# Designing a minibinder against maltose O-acetyltransferase

The surface that this binder covered on maltose O-acetyltransferase, from Lactobacillaceae, was made mostly of beta strands and the loops between them. Valines, prolines, a leucine, an isoleucine and a tyrosine gave it a largely hydrophobic character, with an asparagine, a histidine and a lysine among its polar features.

The target sequence: MLPDKLQNQIIDQNQRLIQHLNSGQHTQAEVRQLVGEITGQTIDDSVEIRLPFYSDYGRNLKIGREVFINSNAMMVDLGGITIADHALIGPGAYLISVNHYLDVDKRRGVTLKPVHIGKNAWIGARAVVLPGVSVGENTVVAAGAVVSKNVAANTVVAGVPAKVIKILENHKEEI

The starting design, a minibinder of 69 residues: SSPFTPIEMEMSAEFMADVIEFFGSGNQDLDAMREREAELREEFGIEDTPELAEFRELLIGAIAEAHSR

The predicted pose of the binder on its target:
Amino acid sequence: MLPDKLQNQIIDQNQRLIQHLNSGQHTQAEVRQLVGEITGQTIDDSVEIRLPFYSDYGRNLKIGREVFINSNAMMVDLGGITIADHALIGPGAYLISVNHYLDVDKRRGVTLKPVHIGKNAWIGARAVVLPGVSVGENTVVAAGAVVSKNVAANTVVAGVPAKVIKILENHKEEI
Amino acid sequence: SSPFTPIEMEMSAEFMADVIEFFGSGNQDLDAMREREAELREEFGIEDTPELAEFRELLIGAIAEAHSR
Repeated sequence: MLPDKLQNQIIDQNQRLIQHLNSGQHTQAEVRQLVGEITGQTIDDSVEIRLPFYSDYGRNLKIGREVFINSNAMMVDLGGITIADHALIGPGAYLISVNHYLDVDKRRGVTLKPVHIGKNAWIGARAVVLPGVSVGENTVVAAGAVVSKNVAANTVVAGVPAKVIKILENHKEEI
Repeated sequence: SSPFTPIEMEMSAEFMADVIEFFGSGNQDLDAMREREAELREEFGIEDTPELAEFRELLIGAIAEAHSR
């Protein structure tokens, strides 16, 4: 079977699952079960996902433990999206792993570049994380920011395109 | 790789809002958004640069794809 045909079947199935997820009333346990079907993984019981939730493909989205995803998040995950443990995804955030070629002769094709959201990162409301971007551990992406390049750990980035506006101190609790 | 100037960032924030509204409403005409950015560049007094061009194409393409059917 050709990879493109299998991908289209997965996309079609995902569209049906997304429509079901976003209709009616669901408990968080039911939401995790349905997102488990969408992603093909067991979603940890600590995860909370508010609705509506959107994904283009589903099967290339990986969700860690203790992740919170607020309403209206958009996951374009055909190119891969990882959301590491404890990450917070703000309402209306876009995580996008797909783009088109700039070359006019290839314009109809797509490029796939994975997005990685680091442990304990906070993606602000309506922020956009563009293809191929890794957001480092503990980093805050301010609301409305557009992240077009990798962001180091322990920073705050803001603006369009996002720039580092603060370095966070890495505090470890004493035992 | 060069950072944008403050005026370029201000224009780009306005442009991003327009891109999301445009493609979020079901439009799919990428050239309309290219023309919109050109209008904003003229309004803000900004000369085009390779860095701006790369960013607008990345943004337009990614947001349009997020909303494609």

The structures and outcomes here all came from computational prediction, and none was measured in a binding experiment.

The starting design had three helices, two of which lay against the target. Helix 1 and the loop before it sat by the target stretch from G159 to K163. Helix 3 ran from target V146 and P161, past L130 and N99, to Y94 and H100. Each design below was made from the working design, meaning the best one up to that point, and was compared with it. Mutations always refer to the binder.

1. The first design combined A13I and L58A, and predicted affinity fell sharply. Binder A13, in helix 1, had rested against target V160. Binder L58, in helix 3, had covered target L130 and made a backbone hydrogen bond to N99. The mutant could not be placed reliably on the target, so there were no new contacts to inspect. Isoleucine may have crowded V160, or alanine may have left L130 uncovered, but the pair did not separate these possibilities. The starting design remained the working design.

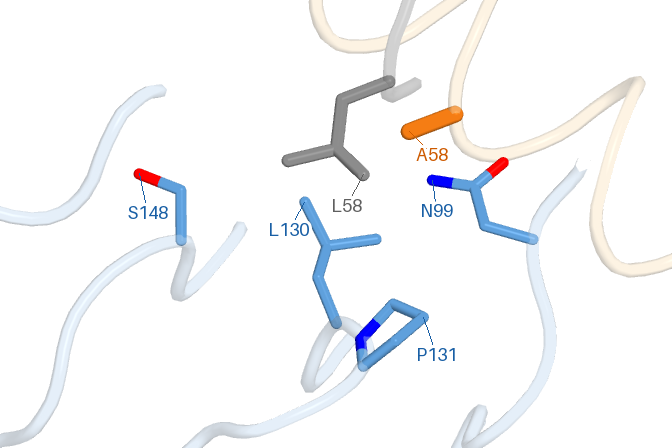
L58A near target N99, L130, P131 and S148, with the old side chain in gray, the new one in orange and target residues in blue. In every panel, a dashed line is a polar contact in that particular model; the text goes by what most predictions agree on, which may be fewer bonds.

2. With G61D, computed binding went down a long way. Binder G61, in helix 3, had only brushed target N99 and H100, and the aspartate version had no dependable bound structure. Glycine lets a helix approach another surface closely, so a likely reading is that there was little room for a side chain, especially a charged one that is costly to remove from water. The glycine stayed.

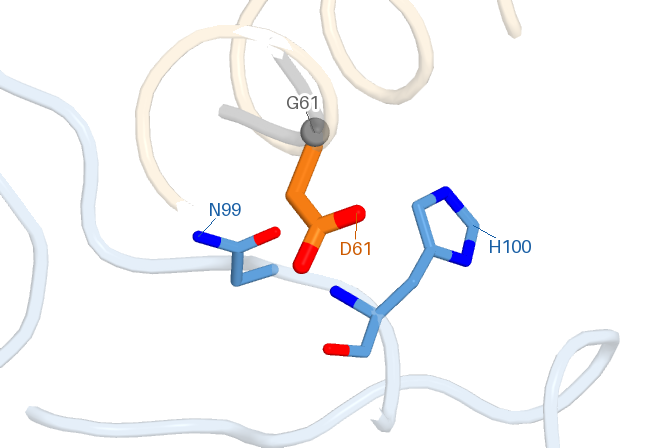
G61D, overlaid on the earlier design's pose, beside target N99 and H100.

3. M9Q, in helix 1, raised predicted affinity. The methionine had lain against target G159 and K163. Glutamine kept the contact with K163 and added a hydrogen bond to the backbone of target P161. It has about the reach of methionine but ends in an amide, which probably suited the exposed backbone of this loop. Elsewhere, binder R34 no longer sat close to the like-charged target R107, which may also have helped. M9Q became part of the working design.

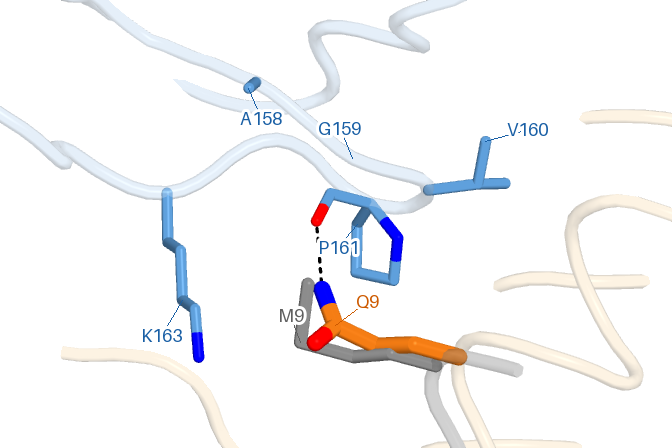
M9Q alongside target A158, G159, V160, P161 and K163.

4. A design carrying F55E and H67E was expected to be a much weaker binder. Both positions were in helix 3. Binder F55 had nestled among target V146, S148, V160 and P161, while binder H67 had both leaned on target Y94 and hydrogen bonded to it. No convincing complex emerged with the two glutamates. Putting a charge on the mostly nonpolar patch under F55 was a plausible cause, though losing the histidine could have mattered too. Neither mutation was kept.

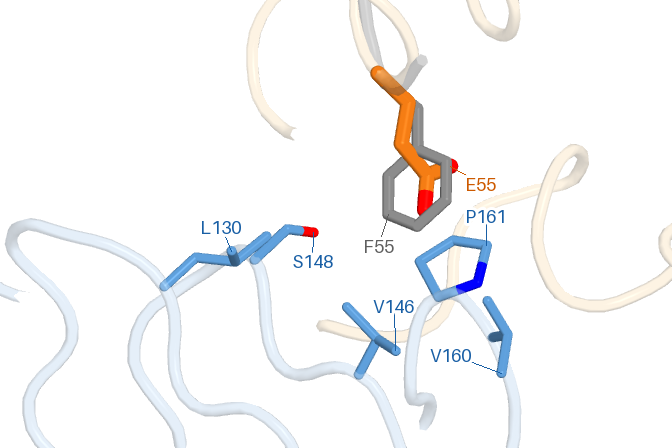
F55E, superimposed on the earlier design's pose, among target L130, V146, S148, V160 and P161.

5. A62V was predicted to be very harmful. Binder A62, in helix 3, had sat against target I96 and P131, with a backbone hydrogen bond to N99. Valine adds just two methyl groups, yet the prediction no longer settled on a binding position. The alanine seemed to fill the available space already, so that a branched side chain would push the helix away. The working design kept A62.

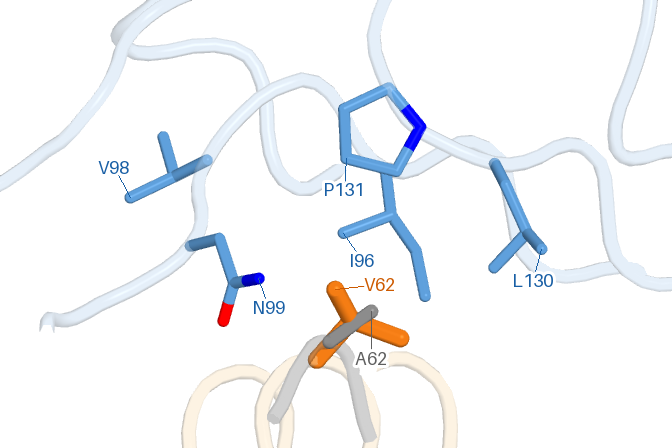
A62V with target I96, V98, N99, L130 and P131.

6. With E65Y, computed binding went up a long way. The glutamate, in helix 3, had touched target V98 and H100 and hydrogen bonded to the histidine. Tyrosine gave up that bond but kept both neighbours, and it also reached target V76 and V110. A broad aromatic ring can cover a cluster of valines in a way that a carboxylate cannot, and the added hydrophobic contact apparently outweighed the lost bond. E65Y joined M9Q in the working design.

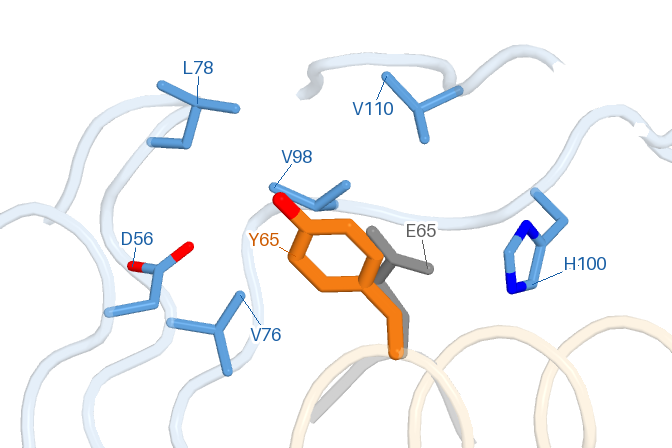
E65Y with target D56, V76, L78, V98, H100 and V110.

7. When Q9S and A62Y were made together, predicted affinity fell steeply. In the working design, binder Q9 now hydrogen bonded to target K163 as well as to the P161 backbone, and binder A62 still sat against target I96 and P131. The double mutant gave no trustworthy complex. Serine was probably too short to make the glutamine's bonds, and tyrosine was far larger than the valine already tried at position 62. Either could have contributed, and both were dropped.

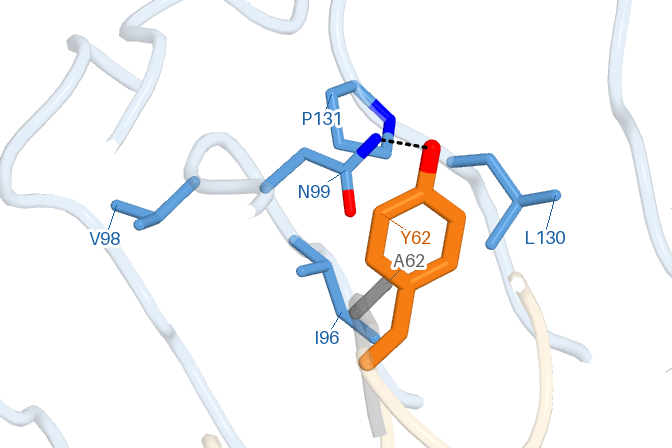
A62Y next to target I96, V98, N99, L130 and P131.

8. The Y65K design was expected to be a far weaker binder. The tyrosine had spanned target V76, V98, H100 and V110, and with lysine the binder's position became uncertain. Lysine has a long hydrocarbon stem, but it is narrow, flexible and charged at the tip, which presumably made it a poor cover for three valines. Y65 was retained.

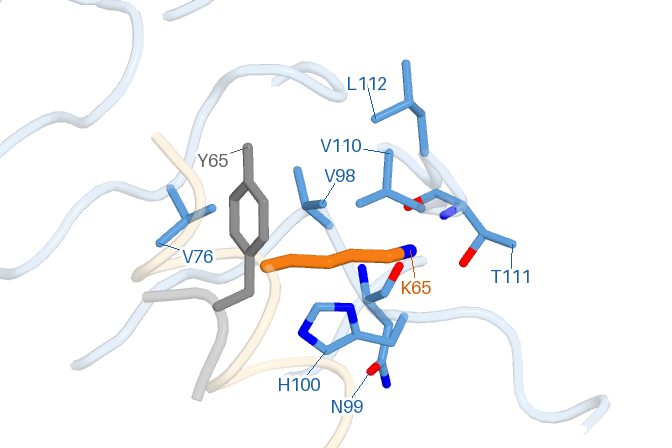
Y65K, placed on the earlier design's pose, near target V76, V98, H100 and V110.

9. I20A, in helix 1, left predicted affinity essentially unchanged. The isoleucine had touched target Y94, whereas alanine made no consistent contact. Meanwhile binder L58 picked up a contact with target P131. That gain may have offset the loss, or I20 may have added little because helix 3 also lay against Y94. With no clear advantage, the mutation was not carried forward.

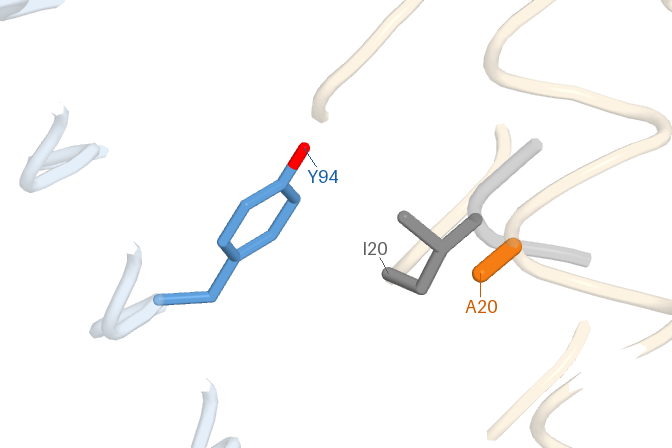
I20A beside target Y94.

10. Pairing A13W with G61Y sent computed binding far down. Binder A13 had lain against target V160, and binder G61 had grazed target N99 and H100. With large aromatic side chains at both places, no reliable bound arrangement was found. Bulk on the contact faces of two helices could have held the binder off the surface, although this design could not show how much each mutation cost. Both were discarded.

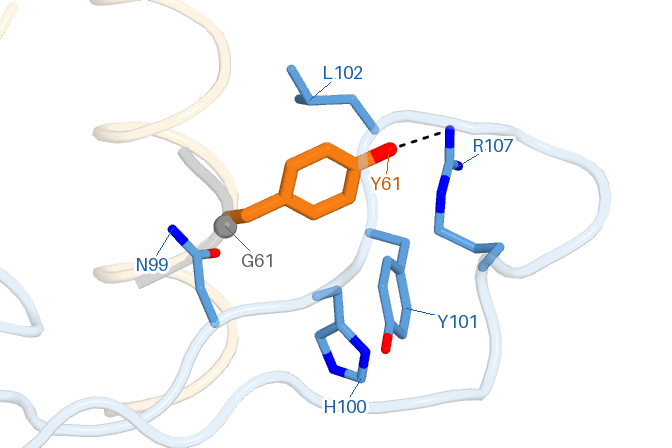
G61Y with target N99, H100, Y101, L102 and R107.

11. Y65R was predicted to be strongly harmful. It removed the ring that had covered target V76, V98, H100 and V110, and the resulting complex was too uncertain to interpret. Arginine has a flat end group that can sometimes stand in for an aromatic ring, but it also carries a charge. Glutamate, lysine and arginine had now all fared much worse than tyrosine, suggesting that this patch disfavored charge of either sign. The tyrosine stayed.

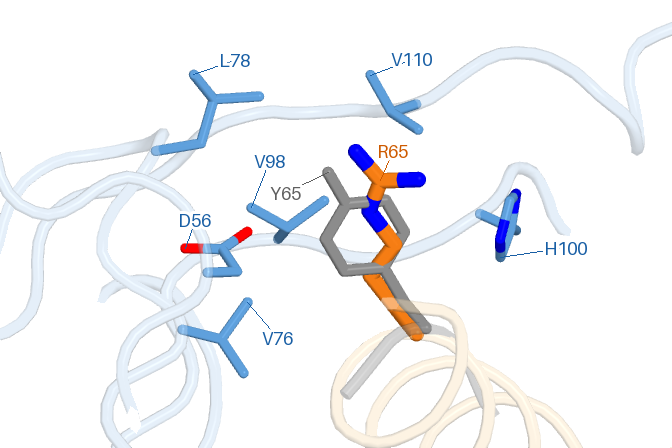
Y65R among target D56, V76, L78, V98, H100 and V110.

12. After A62L, predicted affinity fell by a wide margin. The alanine's fit against target I96 and P131, along with its backbone bond to N99, gave way to a binder with no well-defined placement. Leucine is comfortable in helices, unlike valine, so poor helix formation could hardly explain both results. Size was the simpler inference, and the working design again kept A62.

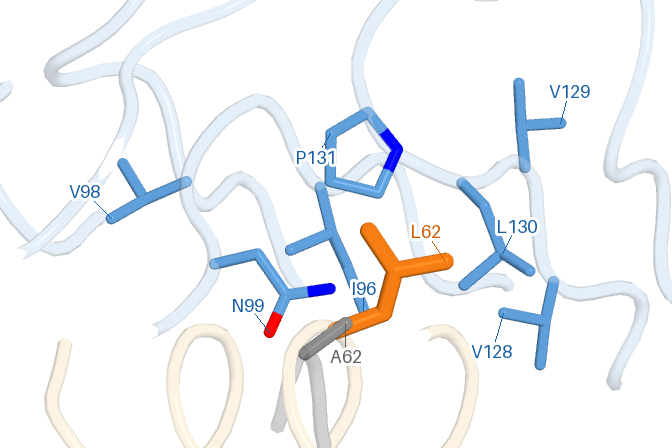
A62L, overlaid on the earlier design's pose, with target I96, N99, V128, L130 and P131.

13. The combination of P3D and M16A was expected to be a stronger binder. Binder position 3, in the opening loop, had no lasting contact with the target just before or after the change. Binder M16, in helix 1, had pressed on target G144, V146 and V160, while alanine only skimmed the two valines. The contacts did not explain the gain. Alanine might have let helix 1 settle more comfortably, or aspartate might have affected the loop, but neither was tested alone. Both entered the working design.

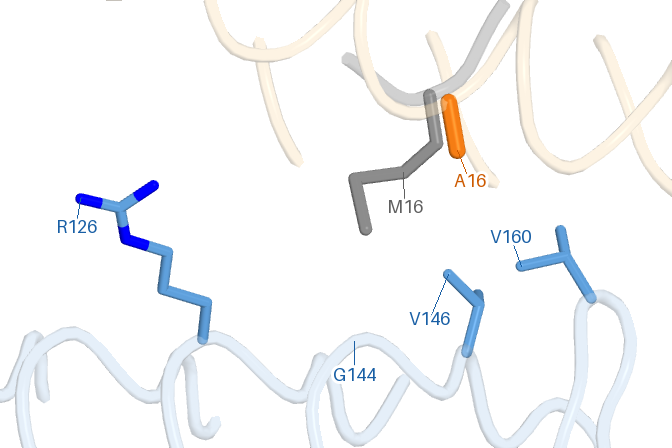
M16A near target R126, G144, V146 and V160.

14. D31E was predicted to be harmless, with no evident benefit. Binder position 31 lay in helix 2, and neither aspartate nor glutamate made a persistent contact with the target. Keeping the charge and adding one methylene away from the interface would be expected to matter little. The working design retained D31.

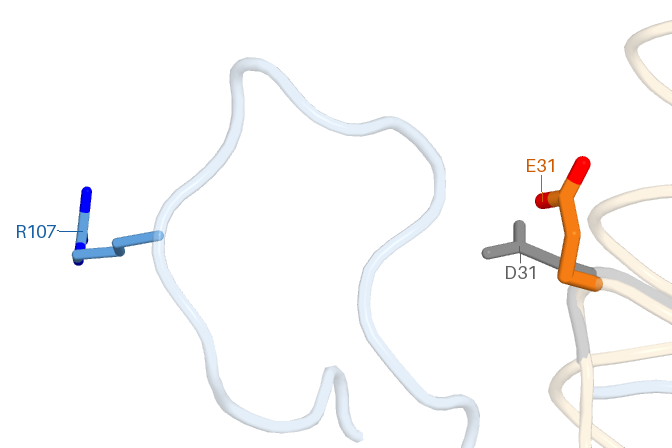
D31E shown with target R107.

15. Y65L lowered computed binding. Leucine still touched target V98, H100 and V110 and added N99, but it lost the tyrosine's contact with V76. Unlike lysine and arginine, it preserved a defined complex. This fitted the idea that the patch preferred an uncharged, largely hydrophobic side chain, with the longer aromatic one covering it more fully. Y65 remained in place.

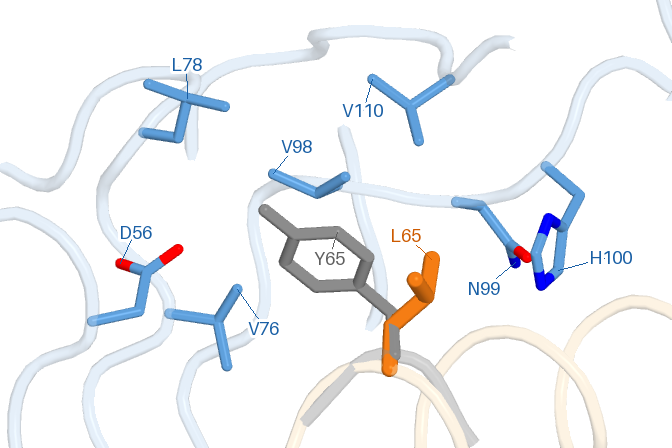
Y65L with target V76, V98, N99, H100 and V110.

16. With S2D, predicted affinity held about level. Binder position 2 was in the loop at the start of the chain, where neither serine nor aspartate engaged the target in any steady way. The added charge probably just faced solvent, and the mutation was not adopted.

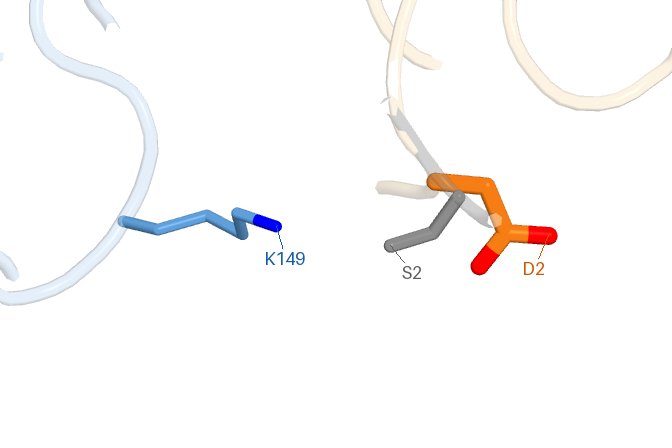
S2D shown with target K149.

17. G61Y on its own was predicted to be harmful. Where glycine had lightly touched target N99 and H100, tyrosine lay against H100, and binder R69 gained a contact with target D56. These new contacts did not translate into better computed binding, perhaps because making room for the ring disturbed the seating of helix 3. The loss was milder than in design 10, hinting that A13W had added to the damage there, although the working design had changed in between. G61 was kept.

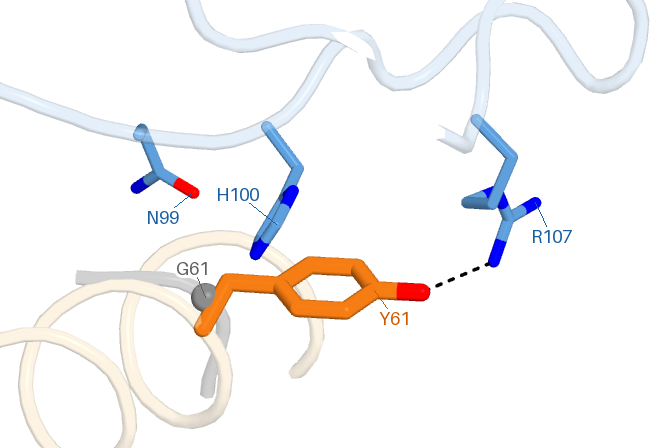
G61Y beside target N99, H100 and R107.

The best design overall was design 13, which carried P3D, M9Q, M16A and E65Y. It was expected to be a much stronger binder than the starting design, and its interface was predicted with confidence.

Its sequence: SSDFTPIEQEMSAEFAADVIEFFGSGNQDLDAMREREAELREEFGIEDTPELAEFRELLIGAIAYAHSR

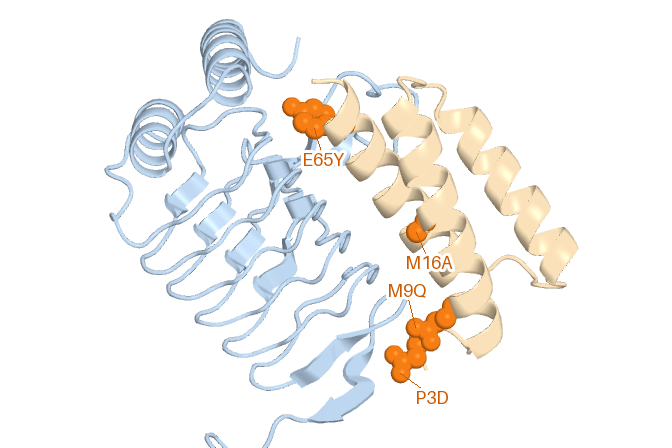
The whole final complex, with the target in pale blue, the binder in pale orange and the side chains that differ from the start as orange spheres.

For this target, the predictions favored an interface carried mainly by binder helix 3. At position 65 they preferred tyrosine, whose ring reached across target V76, V98, H100 and V110, with leucine a weaker substitute. Close by, they favored very small residues: glycine at binder position 61, and alanine at 62 against target I96 and P131. The rest of that helix placed F55 on the target patch around V146 and V160, L58 on target L130, and I63, A66 and H67 around target Y94. Binder F55, L58 and H67 were changed only in pairs of mutations, and I63 and A66 never, so their individual importance was inferred mostly from the modelled contacts.

On binder helix 1, the predictions favored glutamine at position 9, where an amide could hydrogen bond to the target's P161 backbone and K163. The best design had alanine at binder positions 13 and 16, though neither was tested in isolation, while the mutations at 2, 20 and 31 made little difference. The changes to avoid, according to the predictions, were charge at binder position 65, added bulk at 61 or 62 and, less certainly, enlarging A13 or giving up the hydrophobic side chains of F55 and L58.